# Binding a PqqD family protein: variants of an 86-residue minibinder

The binder covers a mostly greasy surface on its target, a PqqD family protein from Archaea. Helices supply most of that surface and a strand runs along one edge, with charged residues scattered around the rim. Both the structures and the outcomes here are computed: each binding effect is read from a predicted complex, and none has been measured.

Target sequence: MNPVKKGEVVKVEGGKYWIKSPEGKTYKVPDEVYQVWASCDGKTSIEEIVMNFSGGEADEMIEKGIRRILEGLGERGLVSLEEGED

Starting binder sequence: NNEEKKEYLKFLIEQLEKLLKILKENGGNMSKKELRKLKFKIFIVELLIEEILAILANGSGSPFADLFIPEETEEQEKEEAKKKKQ

Folding the sequences together gives this model.
């Protein structure tokens, strides 16, 4: 599965990012969430994203955190997670 | 069960303490890339700790959901902060 980011950054201030979804809702997120969102280029698997943030080692804590962040992004229309599952 | 969650919480706290010690002792000598990865991991471990603490306190909220602040909710928080100052 290769998640695809949706929406656009509309404001950057004080290390925080305002990302507007295709539905028109804007969410203020921390830099770490932005980093995960920006990694969702449709060409990078979730496993590759986890490895990139964990420094190339298996890291269950990083994987769990990233999957929860992706869930939160998906619930808000900021990433597409359903394509490529089947 | 709560005993398994408490053991995992202890493990997460130990991991956080190790990461914060590395940041304190080595942060000034780390590459930009290494520092970013360390800070990302600290961010994740802190959220996982908060999540388990909420579960043990019978809370229903998720700290990962709190990473996404709707623009309208930010305005409500500012209004509440003003009232508390009075």
């Amino acid at each position: 599965m290769n998640p695809v980011k949706k929406g656009e950054v509309v404001k950057v201030e004080g290390g925080k990012y305002w990302i507007k979804s295709p539905e028109g809702k804007t969410y203020k997120v921390p830099d770490e969430v932005y980093q995960v969102w920006a990694s969702c280029d449709g060409k990078t698997s979730i496993e590759e994203i986890v490895m990139n943030f964990s420094g190339g080692e298996a890291d269950e804590m990083i994987e769990k955190g990233i999957r929860r962040i992706l869930e939160g992004l998906g619930e808000r229309g900021l990433v597409s997670l359903e394509e490529g599952e089947d | 069960n709560n005993e398994e969650k408490k053991e995992y919480l202890k493990f997460l706290i130990e991991q956080l303490e190790k990461l914060l010690k590395i940041l304190k002792e080595n942060g000034g000598n780390m590459s930009k890339k290494e520092l970013r990865k360390l800070k990302f991991k600290i961010f994740i471990v802190e959220l996982l700790i908060e999540e388990i603490l909420a579960i043990l306190a019978n809370g229903s909220g998720s700290p990962f959901a709190d990473l996404f602040i709707p623009e309208e909710t930010e305005e409500q928080e500012k209004e509440e902060a003003k009232k508390k100052k009075q």

On the target, M61, I62, G65, R68, I69, G72, L73 and R76 form one long helical face. V33, V36 and F53 add more hydrophobic surface beside it, and T26 to P30 form the strand edge. The binder's second helix carries F40, F43, I44, V45 and L48 across the middle of this surface. Its L12 reaches M61 from the first helix, and F64, L67 and F68 cover the far end. Binder residues I69 and E71 pair backbone to backbone with the target's K28 and T26. The starting design is the first reference.

## I44K, E51R and F68I

Engineered together into the reference, the I44K, E51R and F68I mutations are predicted to loosen binding to the target severely, so the reference stands. In the reference, I44 sits against I62 and G65 of the target, E51 forms a salt bridge with R68, and F68 packs among V29, V33, G72, L73 and R76. The model no longer places the triple variant reliably, so its new contacts can't be read. One likely factor is charge: K44 puts a positive group on a greasy patch, and R51 faces R68 with like charge. The three effects can't be separated.

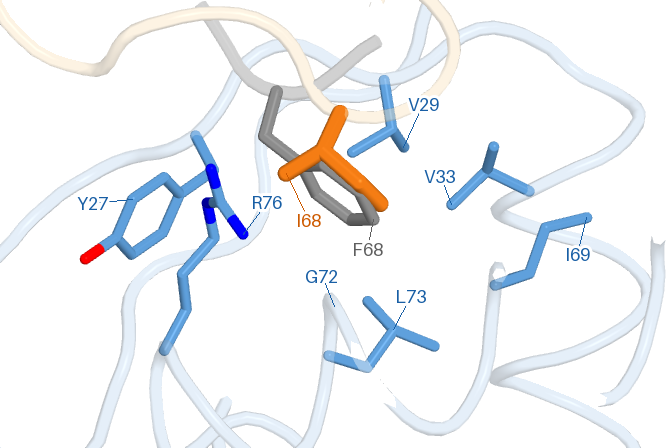
F68I on the binder, with the old side chain in gray, the new one in orange and target residues including V29, V33, L73 and R76 in blue. Each close-up shows one of several predicted models, with close polar atoms joined by dashes; a bond that most other predictions lack is treated as absent in the text.

## F40Y, F43L and F68R

The F40Y, F43L and F68R variant shows far poorer predicted binding, and the reference is kept. F40 normally packs on E32, V36, F53, I62 and I66 of the target, F43 on P30 and E32, and F68 on the V29, V33, G72, L73 and R76 cluster. Again the model gives no dependable placement. R68 would bring a positive charge close to the target's R76, which probably hurts, but the share of each mutation is unknown.

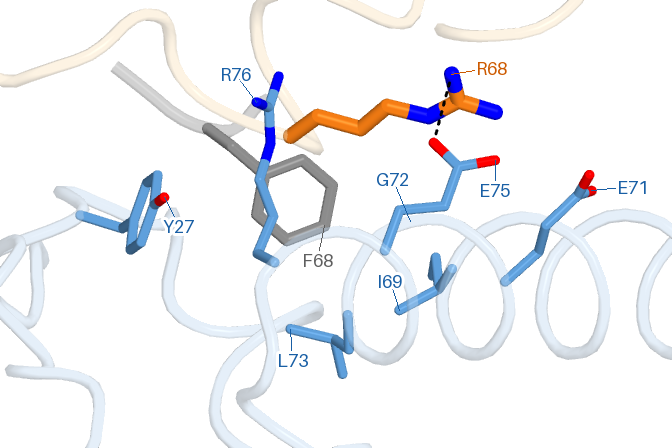
F68R on the binder, with target residues including Y27, G72, L73 and R76.

## F43D

The predicted affinity conferred by F43D about equals that of the reference, which stays in place. F43, on the second helix, packs on P30 and E32 of the target. D43 loses P30 and stays against E32, where two negative charges now sit close together. Elsewhere, binder R36 gains a hydrogen bond to Y17, and K37 gains one to the backbone of N52. These new polar contacts may offset the unfavorable charge pair.

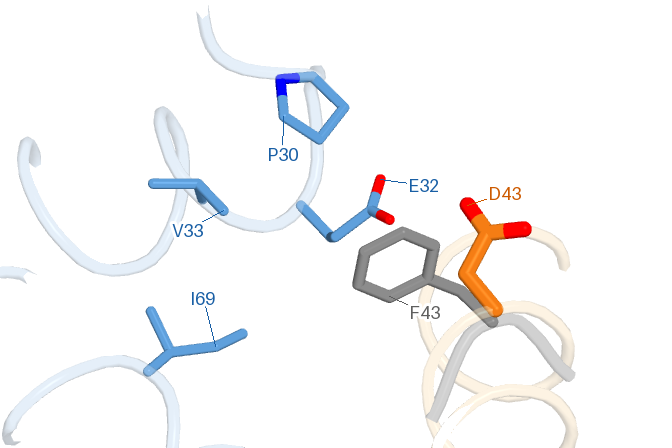
F43D on the binder, with target residues P30, E32, V33 and I69.

## Y8V, E71L and E74S

Engineered together into the reference, Y8V, E71L and E74S are predicted to preserve binding to the target, and the reference doesn't change. Y8 makes only slight contact with M61 and K64, and E74 only slight contact with W18; V8 and S74 make no steady contact. L71 keeps the backbone pairing with T26 and adds packing on W18 and K28. That added hydrophobic contact may make up for the small losses, though the trio was not split.

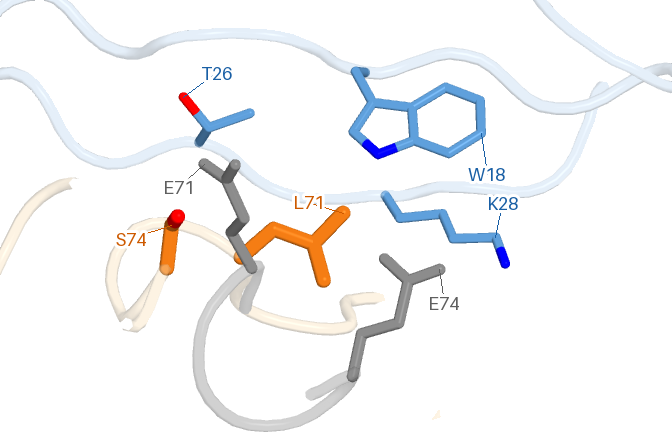
E71L and E74S on the binder, with target residues W18, T26 and K28.

## F43M

The F43M variant shows poorer predicted binding, so F43 stays in the reference. M43 still packs on E32 but loses P30, while binder F40 picks up I69. The lost P30 contact isn't a sufficient explanation, because D43 loses it too and holds level. The contacts leave this result unexplained.

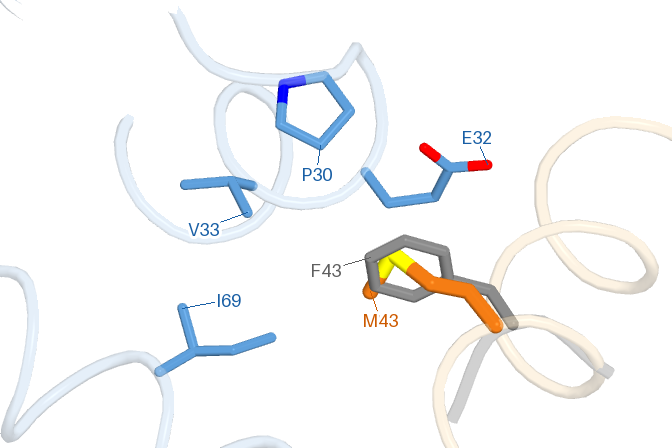
F43M on the binder, with target residues P30, E32, V33 and I69.

## E74D

The predicted affinity conferred by E74D about equals that of the reference, which is retained. E74, on the last helix, only grazes W18 of the target. The shorter D74 has no steady contact, but neighboring E71 now packs on W18. The charge is unchanged and little contact is at stake, which fits a neutral result.

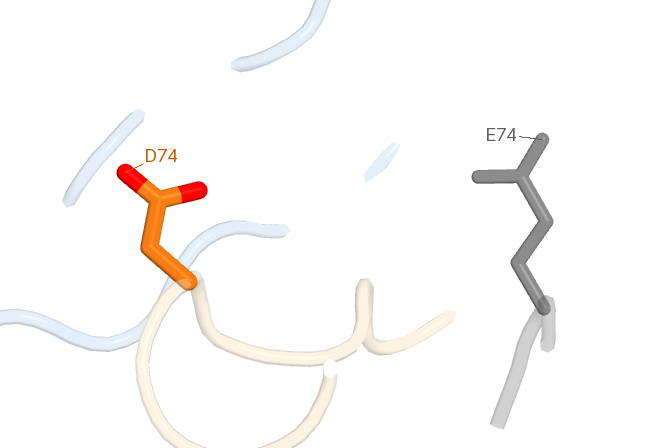
E74D on the binder, with the old binder laid onto the new pose and no target residue close enough to be drawn.

## I44M

Engineered into the reference, the I44M mutation is predicted to loosen binding to the target, and I44 is kept. I44 packs on I62 and G65 in the middle of the interface. M44 keeps both and adds I69, so the contact list alone would not foretell a loss. A possible cause is that methionine's more flexible side chain is costlier to hold in place than isoleucine's.

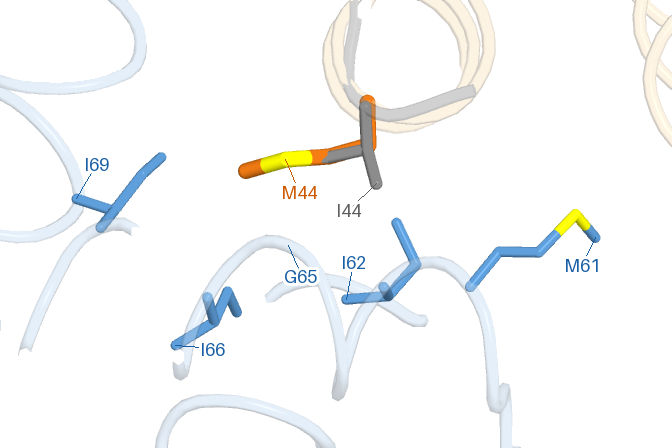
I44M on the binder, with target residues including M61, I62, G65 and I69.

## L48F

The L48F variant shows better predicted binding and becomes the new reference. L48, on the second helix, packs on M61 and K64 of the target. F48 keeps both and extends to G65, while binder I44 gains M61. In exchange, Q15 loses M61 and F64 loses I69. The larger aromatic side chain probably covers more of this patch.

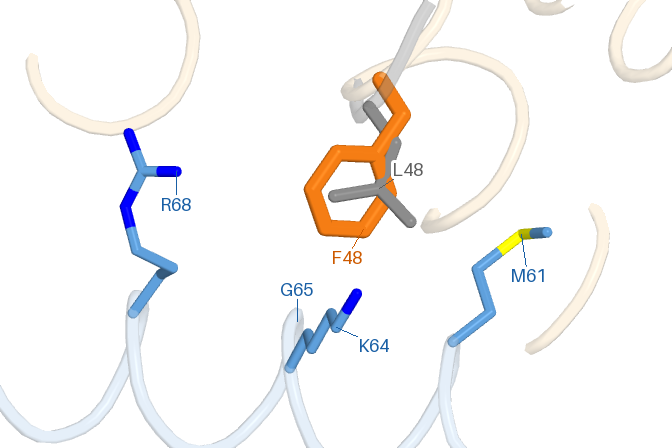
L48F on the binder, with target residues M61, K64, G65 and R68.

## F68I

The predicted affinity conferred by F68I trails that of the reference, which keeps F68. This tests, on its own, a mutation first seen in a triple variant. I68 still packs on V29, G72, L73 and R76, but exchanges V33 for Y27. Its backbone also gains a hydrogen bond to R76, and F64 packs on I69. Isoleucine is smaller than phenylalanine and has no ring, so it probably fills this site less well.

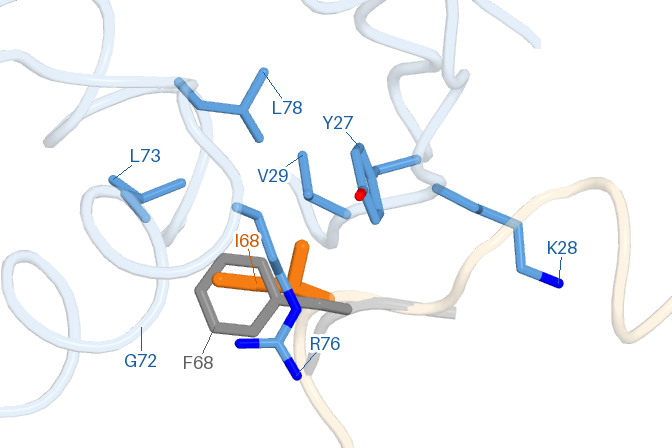
F68I on the binder, with target residues including Y27, V29, L73 and R76.

## K41R, E51K and L67A

Engineered together into the reference, K41R, E51K and L67A are predicted to loosen binding to the target severely, and the reference stays. R41 retains both the salt bridge with D59 and the packing on I62. K51 loses the salt bridge with the target's R68, and A67 only brushes K28, V29, P30 and V33, where L67 packs firmly on P30 and V33. F43 gains V33, but F64 loses G65. Like charge at position 51 and the small alanine are both plausible causes, and the variant can't divide the blame.

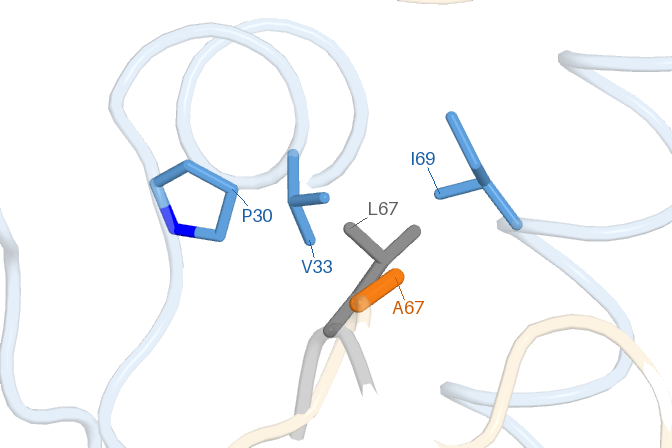
L67A on the binder, with target residues P30, V33 and I69.

## F43Y, F48M and P70F

The F43Y, F48M and P70F variant shows far poorer predicted binding, leaving the reference as it was. Y43 keeps P30 and E32 and adds V33. M48 holds M61 and K64 but gives up G65. P70 packs on Y27, whereas F70 makes only light contact with T26, Y27 and K28. The weakened contacts at 48 and 70 may contribute, but they seem modest beside so large a drop.

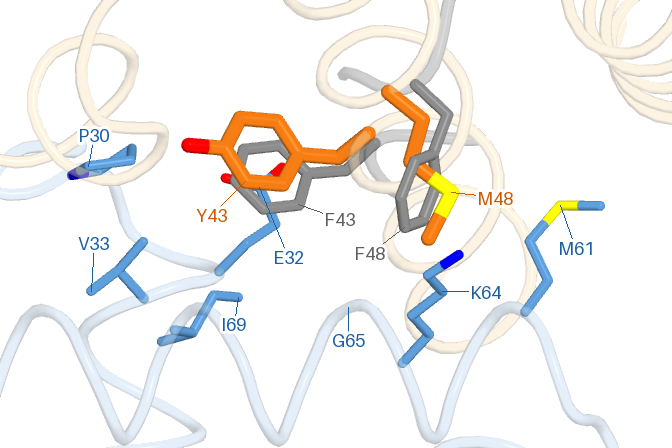
F43Y and F48M on the binder, with target residues including P30, E32, M61 and G65.

## Y8E, F43Y and E51F

The predicted affinity conferred by Y8E, F43Y and E51F together trails far behind that of the reference, which is unchanged. E8 loses a faint contact with M61, and Y43 keeps P30 and E32. F51 has no steady contact, so the salt bridge with R68 is gone, and F40 no longer packs on I62. Losing the charge pair is a likely contributor, though not an isolated one.

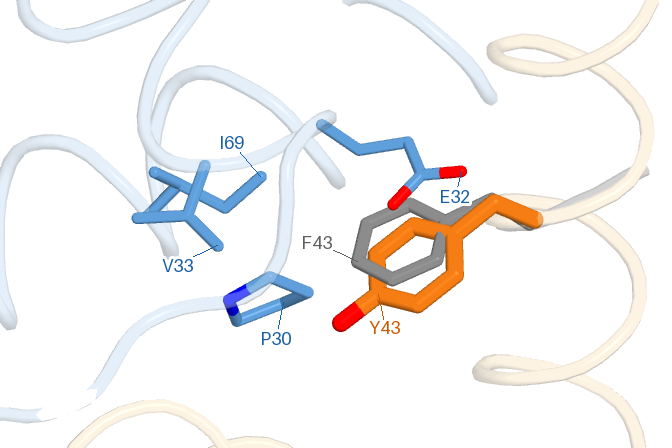
F43Y on the binder, with target residues P30, E32, V33 and I69.

## L12V

Engineered into the reference, the L12V mutation is predicted to loosen binding to the target, so L12 remains. Both side chains pack on M61, but valine is smaller and probably covers it less well. Other contacts shift too. R36 gains a salt bridge with D31, and K41 trades its salt bridge with D59 for packing on S54 and a hydrogen bond to that residue's backbone. K37 loses G55, and F40 loses I62.

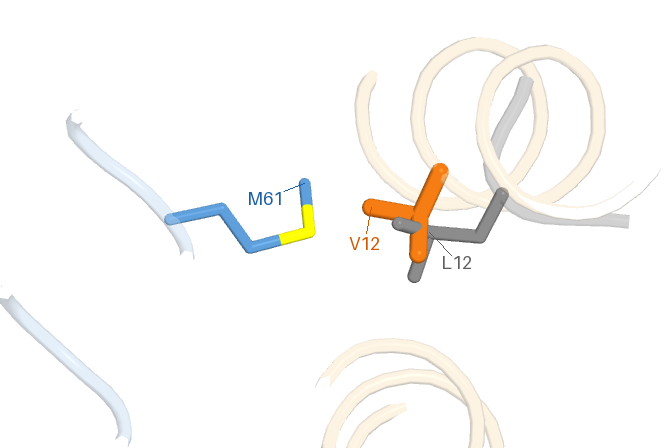
L12V on the binder, with target residue M61.

## K37I

The K37I variant shows essentially unchanged predicted binding, and the reference stays. K37 packs on G55 at the start of the second helix; I37 packs on both S54 and G55. K41 also moves onto S54 but gives up its salt bridge with D59. Added nonpolar contact and a lost charge pair may roughly cancel.

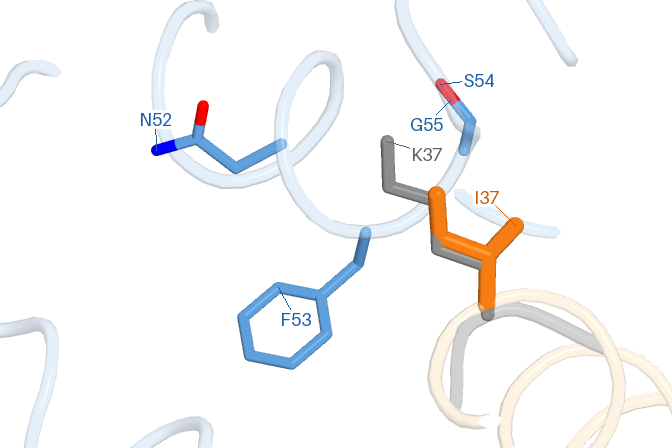
K37I on the binder, with target residues N52, F53, S54 and G55.

## K5D, R36F and K37I

The predicted affinity conferred by K5D, R36F and K37I together exceeds that of the reference, and this variant takes its place. Neither K5 nor D5 has a steady target contact. R36 packs on Q35, while F36 packs on Q35 and F53. I37 stays on G55. K41 packs on S54 and hydrogen-bonds to its backbone, losing D59. Since K37I alone is neutral, the aromatic F36 beside F53 is a reasonable source of the gain, but R36F was not tested alone.

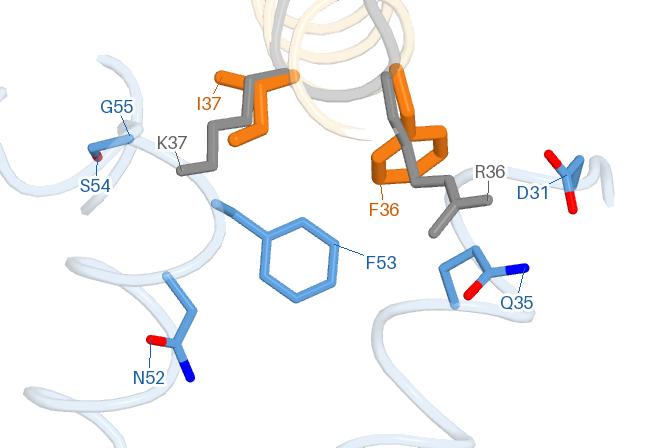
R36F and K37I on the binder, with target residues including D31, Q35, F53 and G55.

## Y8E, F68I and I69E

Engineered together into the reference, Y8E, F68I and I69E are predicted to loosen binding to the target severely, and the reference is kept. E8 loses the slight contact with M61. I68 again exchanges V33 for Y27 and gains a backbone hydrogen bond to R76. E69 preserves the backbone pairing with K28, A65 gains a backbone hydrogen bond to R76, and L67 loses P30. The smaller side chain at 68 probably accounts for part of the loss; the contacts don't show what makes it so large.

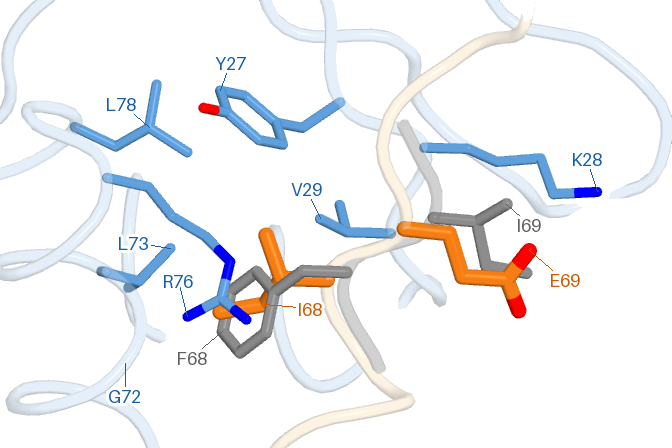
F68I and I69E on the binder, with target residues including Y27, K28, L73 and R76.

## F68I in the updated reference

The F68I variant shows poorer predicted binding in this background too, so F68 is retained. The same exchange of V33 for Y27 appears, along with the backbone hydrogen bond to R76. S62 also gains a hydrogen bond to R68. These polar gains don't appear to compensate for the lost aromatic bulk.

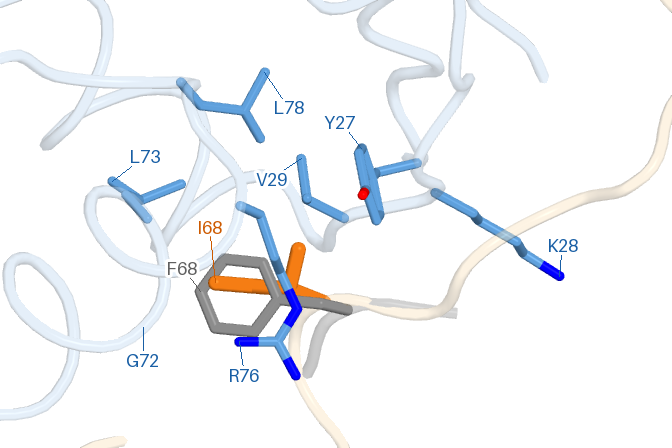
F68I on the binder, with target residues including Y27, V29, L73 and R76.

## The final design

The best design overall is the starting binder with K5D, R36F, K37I and L48F, and it is predicted to bind better than the start.

Final binder sequence: NNEEDKEYLKFLIEQLEKLLKILKENGGNMSKKELFILKFKIFIVELFIEEILAILANGSGSPFADLFIPEETEEQEKEEAKKKKQ

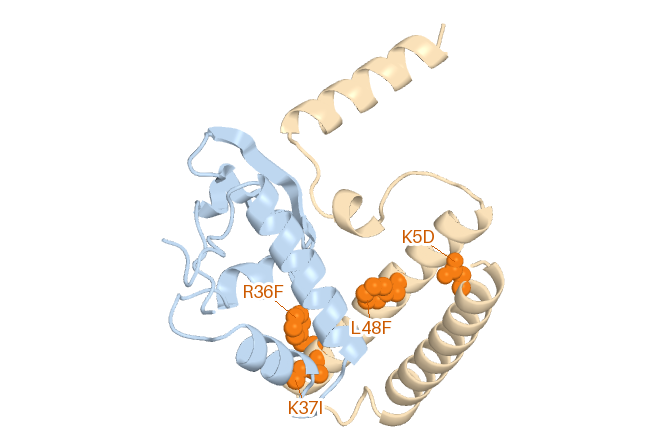
The whole final complex, with the target in pale blue, the binder in pale orange and the side chains changed from the start as orange spheres.

## What this target wants from a binder

The predictions favor a broad hydrophobic face with a few well-placed charges. Position 68 carries much of the far end and favors phenylalanine against V29, V33, G72, L73 and R76: isoleucine is worse alone in two backgrounds. Position 48 favors phenylalanine over leucine on M61, K64 and G65. Position 44 favors compact isoleucine over methionine, and position 12 favors leucine over valine on M61.

At the start of the second helix, an aromatic residue at 36 beside Q35 and F53 looks promising, though its benefit was seen only in combination. Position 37 accepts lysine or isoleucine. Position 43 is harder to read: aspartate is neutral and methionine worse, while tyrosine appeared only in combinations that fail.

An acid at 51 suits the target's R68. Every variant lacking it is much worse, but each carries other mutations, so its weight is uncertain. The same doubt applies to keeping leucine at 67. Positions 71 and 74, near the strand edge, look more tolerant.

The predictions advise against trimming the large hydrophobic side chains at 12 and 68. Placing positive charge near R68 or R76 also looks risky, though it was tried only alongside other changes. A longer contact list is no guarantee either, as I44M shows.